The binder covered a patch of strands and adjoining loops on its target, a bacterial ubiquitin-like domain-containing protein. The patch combined a valine- and proline-rich stretch near the C-terminus, a loop near the N-terminus, and a surface bearing histidines and lysines. All structures and outcomes described here were computed, not measured.

Target sequence: MRVVSVEIEDVTGAKRQRADIPDDIPLKRVLTALVTKMKLPAVSPSGSPLNYQLHHKASGRSLSESDTLSNAGIRDGAVLKIHPVVVAG

Starting binder sequence: MKKMTRAEYRARKEDIRDIFRAVVRDIRREARRSGSMSKRAVRRKIDAAFQSYLYQLYLLKQLYRRQHAGD

Predicted structure:
Amino acid sequence: MRVVSVEIEDVTGAKRQRADIPDDIPLKRVLTALVTKMKLPAVSPSGSPLNYQLHHKASGRSLSESDTLSNAGIRDGAVLKIHPVVVAG
Amino acid sequence: MKKMTRAEYRARKEDIRDIFRAVVRDIRREARRSGSMSKRAVRRKIDAAFQSYLYQLYLLKQLYRRQHAGD
């Protein structure tokens, strides 16, 4: 098991979190932990449910929940943006 | 927390646009690869991506306004 050190930043830049993440766990589990730790809302002001995605700024890629950091090629020092996604109706 | 400069605000707006472009690109790529996704399903996913983009801009604008209240 390897641990990758990343900087997690919310979409506004107001919330920043350094995280040491095992590179072999599904990002769905990573996202669940980050949402709790960063106290991100589960619903929009209009009441719509929200999910969250990670975006790798340097490569311009949105990362799949089923990927791992290893599979996505994310290395130490990467900046990942965590952004809210409106659930498709 | 330090006030976001106008240059930072513009840069973060561009980041949000880049995220939106990447999401749409991924939706279209999936539709081509899958072959089974209807045009209506693709449109629904792109519409949701656009609503996500608008919400992210709203969050950024709300923060910027709060930091610059009284300016």

On the binder's first helix, Arg12 and Asp15 formed salt bridges, while Ile16 and Ile19 supplied nonpolar contacts. On the second, Ser52, Tyr55 and Gln56 lay along the target's strand from His83 to Val86. Each mutant was made from, and compared with, the best design so far, called the incumbent.

## Mutant 1: positions 15 and 52

Tyrosine in place of Asp15, with leucine in place of Ser52, was predicted to diminish binding greatly. Asp15 had formed salt bridges with target Lys57 and Lys81, and Ser52 a hydrogen bond to the backbone of target Val86. Neither replacement could make the same bonds, but the mutant could not be placed reliably on the target, leaving the cause unresolved.

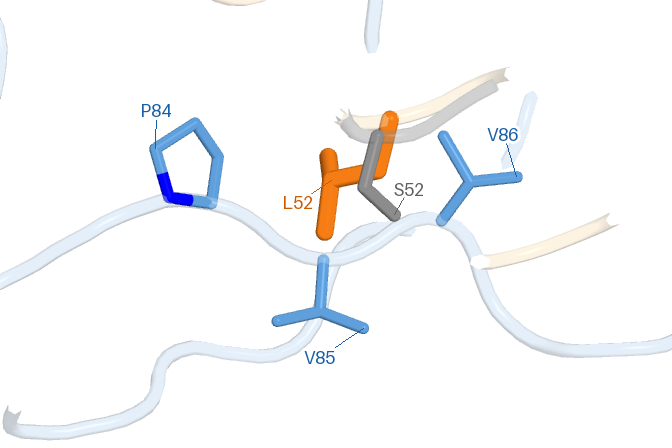
Leucine in place of Ser52, overlaid on the earlier pose beside target Pro84, Val85 and Val86, with the old side chain gray, the new one orange and target residues blue. These views use one predicted model apiece and draw its polar contacts as dashes; only those that persist from model to model count as bonds in the text.

## Mutant 2: positions 12, 56 and 59

A mutant with lysine in place of Arg12, alanine in place of Gln56 and arginine in place of Leu59 was far inferior by the score. Lys12 kept the salt bridge to target Glu9 but lost a hydrogen bond to target Thr12. Ala56 still touched target Val11 but gave up glutamine's packing and hydrogen bonds with target His83 and Pro84. A new salt bridge from Arg59 to target Asp10 apparently could not compensate.

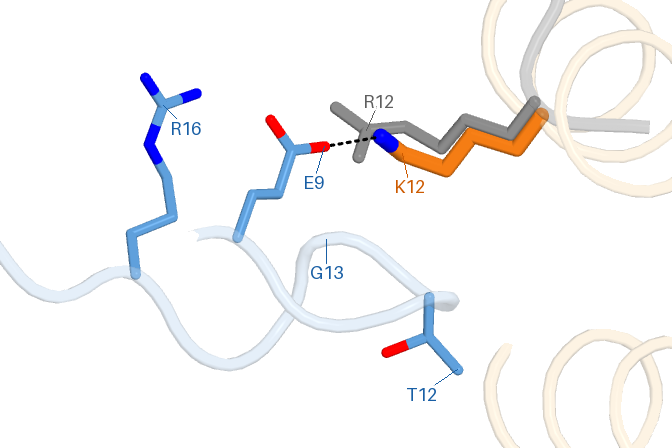
Lysine in place of Arg12, with target Glu9, Thr12, Gly13 and Arg16.

## Mutant 3: positions 23, 26 and 60

With serine in place of both Val23 and Asp26, and histidine in place of Leu60, the binder underperformed in silico. Val23 and Asp26 had only grazed the target. Leu60 had rested against target Thr12, which histidine scarcely reached, so lost nonpolar packing may have contributed.

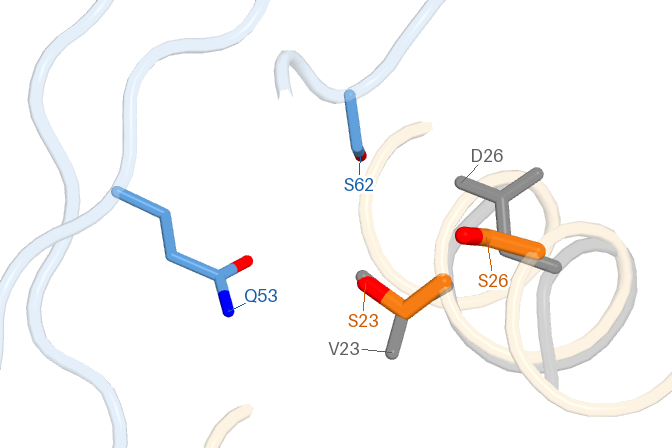
Serine in place of Val23 and Asp26, near target Gln53 and Ser62.

## Mutant 4: positions 12, 23 and 51

Lysine in place of Arg12, methionine in place of Val23 and glutamate in place of Gln51 were together predicted to boost binding, and this mutant became the incumbent. Lys12 still paired with target Glu9 and, unlike arginine, avoided the like charge of target Arg16. The longer Met23 reached target Val85, while Glu51 preserved the contact with target Val86. Reduced repulsion and added packing were both plausible explanations, but neither was isolated.

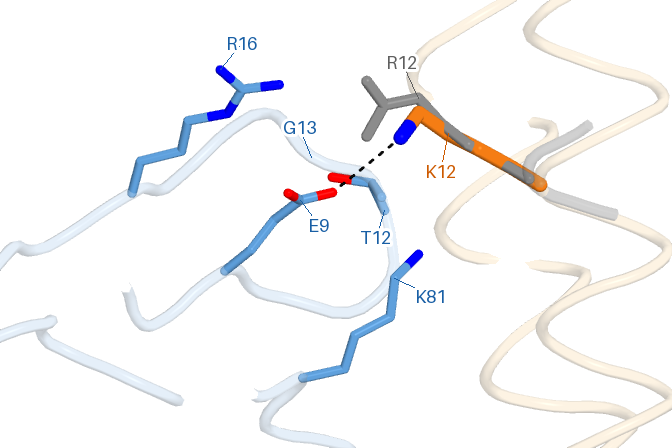
Lysine in place of Arg12, among target Glu9, Thr12, Arg16 and Lys81.

## Mutant 5: positions 52 and 58

Histidine in place of Ser52 and tryptophan in place of Tyr58 left the design far inferior by the score. No dependable binding arrangement emerged. Ser52 had nestled against target Val85 and bonded to the backbone of target Val86, whereas Tyr58 had merely brushed target Pro45. Crowding at position 52 therefore seemed the likelier cause.

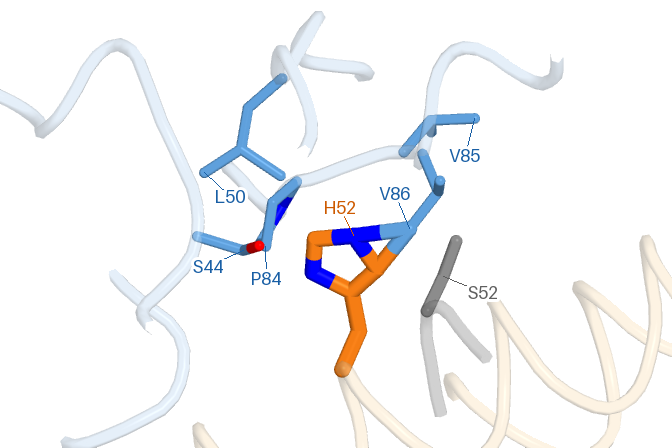
Histidine in place of Ser52, with target Leu50, Pro84, Val85 and Val86.

## Mutant 6: position 26

Glutamate in place of Asp26 left predicted binding essentially unchanged and was not adopted. The longer side chain carried the same charge and, like aspartate, only skimmed target Ser62.

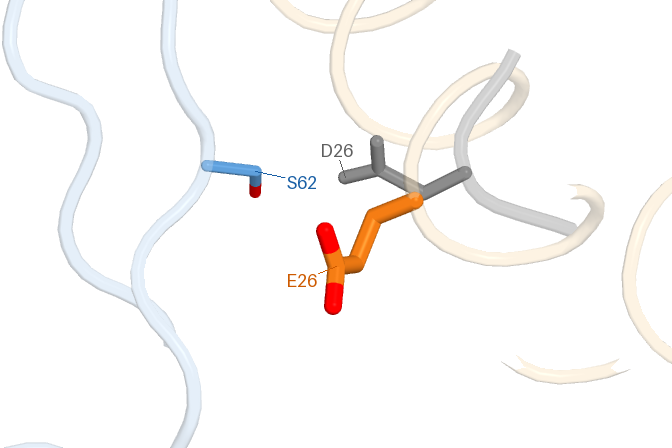
Glutamate in place of Asp26, beside target Ser62.

## Mutant 7: position 23

With serine in place of Met23, the design was about level by the score, and the incumbent stood. Serine made no lasting contact, and target Val85 lost its packing against binder positions 23 and 52. This suggested that methionine's reach was not, by itself, the source of the fourth mutant's gain.

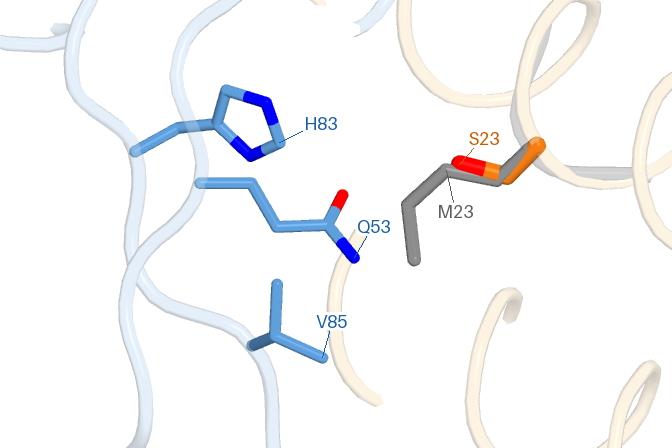
Serine in place of Met23, with target Gln53, His83 and Val85.

## Mutant 8: positions 12, 51 and 56

The combination of histidine in place of Lys12, isoleucine in place of Glu51 and phenylalanine in place of Gln56 underperformed severely in silico. His12 lost the salt bridge to target Glu9, while Ile51 still touched target Val86. Phe56 met target Val11, His83 and Pro84 without glutamine's hydrogen bonds. Lost polar contacts or an awkward fit of the rigid ring could have been responsible.

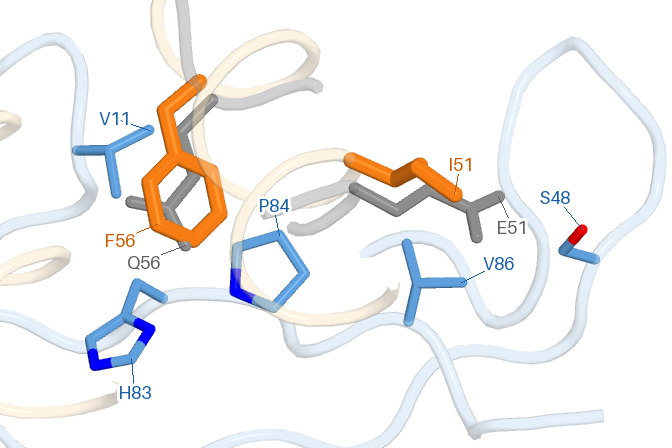
Phenylalanine in place of Gln56 and isoleucine in place of Glu51, with target Val11, Ser48, His83, Pro84 and Val86.

## Mutant 9: positions 15, 26 and 48

Leucine in place of both Asp15 and Ala48, with proline in place of Asp26, made little difference to predicted binding, and none was kept. Leu15 lay against target Lys57 and Lys81 without the former salt bridges, Leu48 gained packing with target Val86, and Pro26 had no stable contact. The changes may have been individually mild, or may have offset one another.

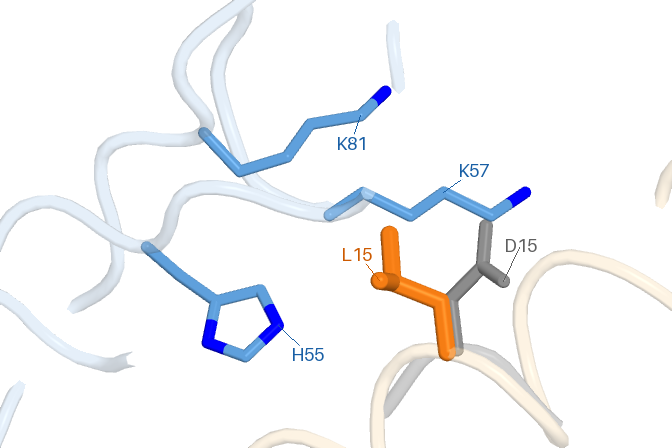
Leucine in place of Asp15, with target His55, Lys57 and Lys81.

## Mutant 10: position 52

Alanine in place of Ser52 roughly matched the incumbent in silico and did not displace it. Alanine stayed against target Val85 but had no hydroxyl to offer the backbone of target Val86. Small size thus appeared to matter more here than the hydrogen bond.

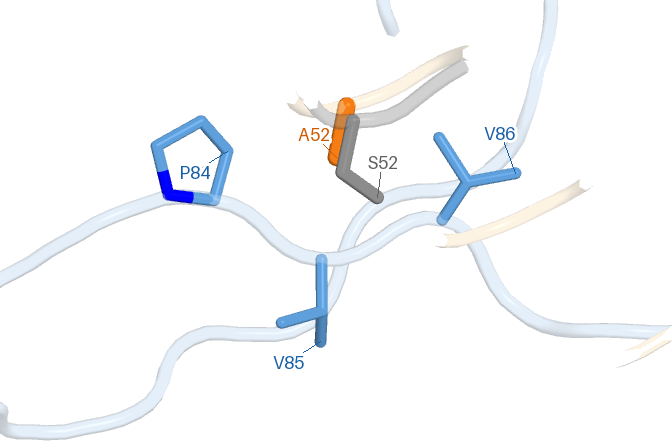
Alanine in place of Ser52, beside target Pro84, Val85 and Val86.

## Mutant 11: position 15

On its own, tyrosine in place of Asp15 was about neutral by the score, so aspartate stayed. The ring leaned on target Lys81, and the salt bridges from this position disappeared. Such tolerance pointed to Leu52 as the trouble in the first mutant, although the parent designs differed.

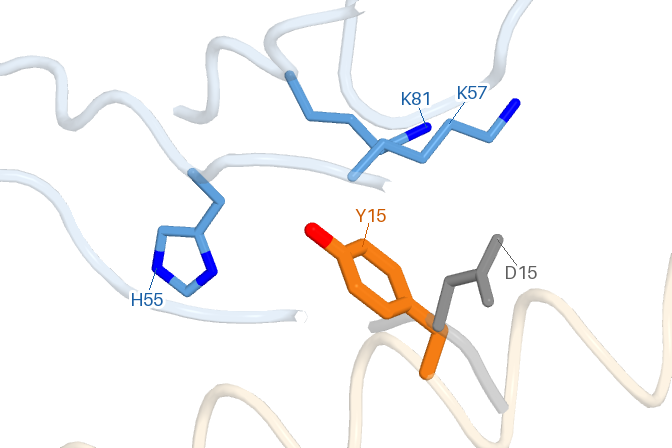
Tyrosine in place of Asp15, with target His55, Lys57 and Lys81.

## Mutant 12: position 56

Valine in place of Gln56 was predicted to diminish binding. It still touched target His83 and Pro84, but formed no hydrogen bonds with them and no longer reached target Val11. Binder Lys12 also shifted from target Glu9 and Thr12 toward Gly13. A short, branched side chain seemed unable to span the gap between the target's strand and loop.

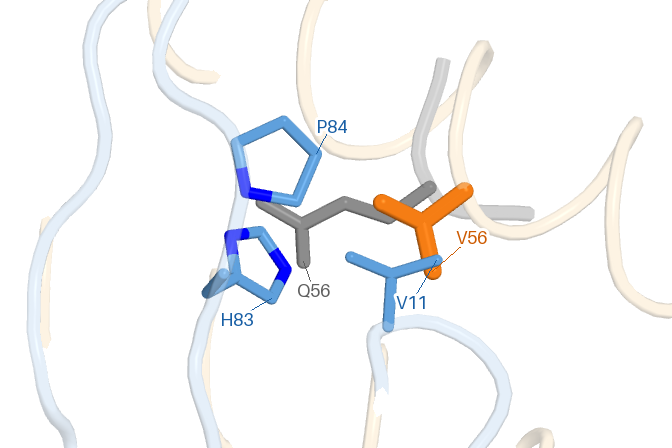
Valine in place of Gln56, with target Val11, His83 and Pro84.

## Mutant 13: positions 55, 59 and 60

Given glutamine in place of both Tyr55 and Leu59, and tyrosine in place of Leu60, the binder was inferior by the score by a wide margin. Its position on the target became uncertain. Tyr55 had covered target Ser44, Pro45, Leu50 and Pro84, Leu60 had met target Thr12, and Leu59 had been peripheral. Removing an aromatic ring from that largely nonpolar patch was a plausible cause, though never tested alone.

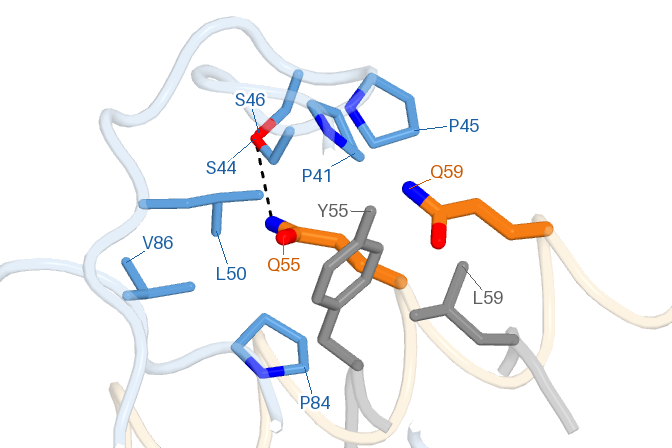
Glutamine in place of Tyr55 and Leu59, near target Ser44, Pro45, Leu50 and Pro84.

## Mutant 14: position 22

Valine in place of Ala22 outperformed the incumbent in silico and was carried forward. Alanine had hardly reached target His55, Gly60 and Ser62, whereas valine settled against His55. Its extra carbons probably filled spare room at the interface edge, outweighing a lost hydrogen bond between binder Arg25 and the backbone of target Gly60.

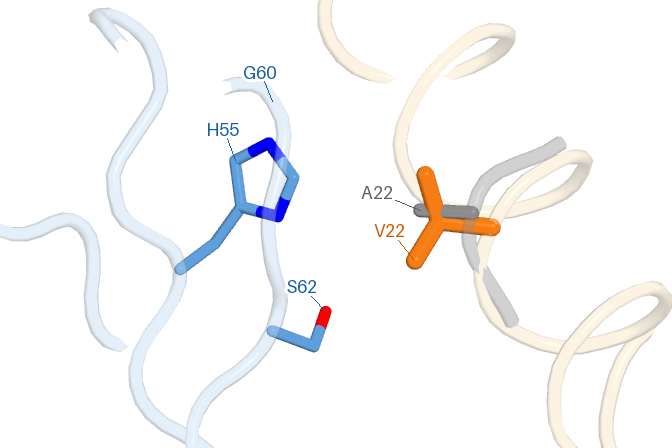
Valine in place of Ala22, with target His55, Gly60 and Ser62.

## Mutant 15: position 43

Glutamine in place of Arg43 had no appreciable effect on predicted binding and was set aside. Consistent with this, neither side chain made sustained contact with the target.

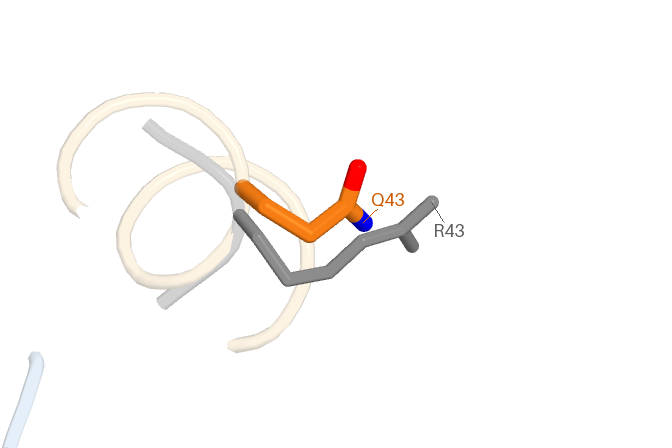
Glutamine in place of Arg43, with no target residue close enough to be drawn.

## Mutant 16: positions 56 and 64

The mutant with methionine in place of Gln56 and phenylalanine in place of Tyr64 was superior by the score and became the incumbent. Met56 lacked glutamine's hydrogen bonds but retained the packing with target Val11, His83 and Pro84. A flexible, nonpolar chain of similar length may have filled this site without the cost of burying an amide. Neither residue at position 64 engaged the target steadily, although a contribution from that change could not be excluded.

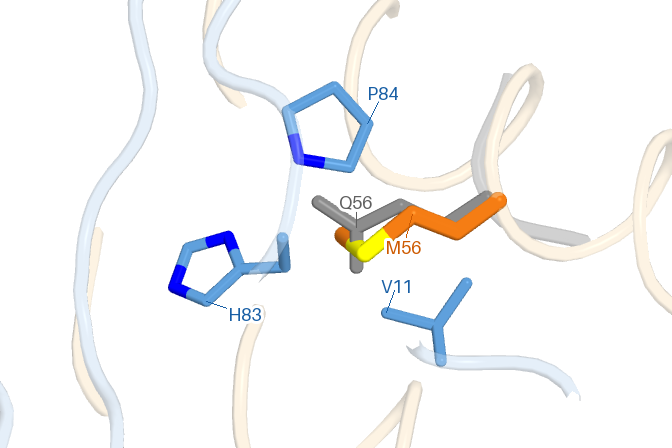
Methionine in place of Gln56, with target Val11, His83 and Pro84.

## Mutant 17: position 52

Isoleucine in place of Ser52 was predicted to diminish binding sharply. It touched target Pro84, Val85 and Val86, but the backbone hydrogen bond vanished, as did contacts from binder Met23, Ala48 and Glu51 to target Val85, Ala88 and Ser48, respectively. Since alanine had been tolerated, the likely fault was bulk that wedged the partners apart.

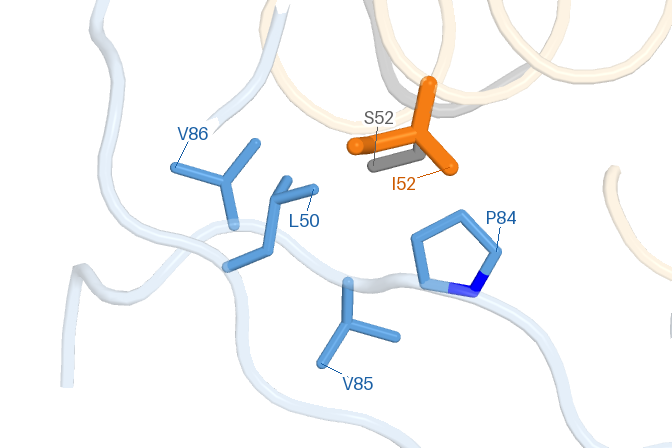
Isoleucine in place of Ser52, with target Leu50, Pro84, Val85 and Val86.

## The resulting design

The sixteenth mutant was the best overall, far superior to the start by the score and with a confidently predicted interface. It carried Lys12, Val22, Met23, Glu51, Met56 and Phe64 as its changes.

Final binder sequence: MKKMTRAEYRAKKEDIRDIFRVMVRDIRREARRSGSMSKRAVRRKIDAAFESYLYMLYLLKQLFRRQHAGD

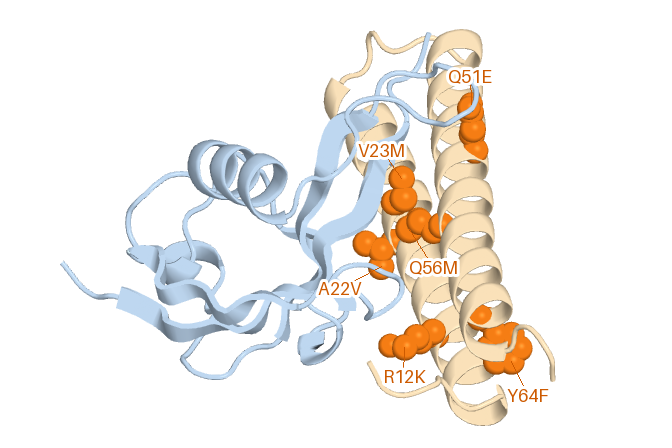
The whole final complex, with the target pale blue, the binder pale orange and side chains that differ from the start as orange spheres.

The predictions favored a second helix seated closely against the target's strand from His83 to Val86. That meant a small residue, serine or alanine, at binder position 52, and a long, unbranched one at 56 that also reached target Val11, with methionine in the best design. They also supported keeping aromatic Tyr55 against target Pro45, Leu50 and Pro84, and Leu60 against target Thr12, although these were changed only in combinations.

On the first helix, the predictions favored valine over alanine at position 22, near target His55. Ile16 and Ile19 supplied nonpolar packing but were never varied. Lysine suited position 12, although its salt bridge was absent from the final model, and positions 15, 23 and 26 tolerated alternatives. The changes to avoid were bulk at 52, a short side chain at 56 and, less certainly, a rigid ring at 56 or loss of the ring at 55.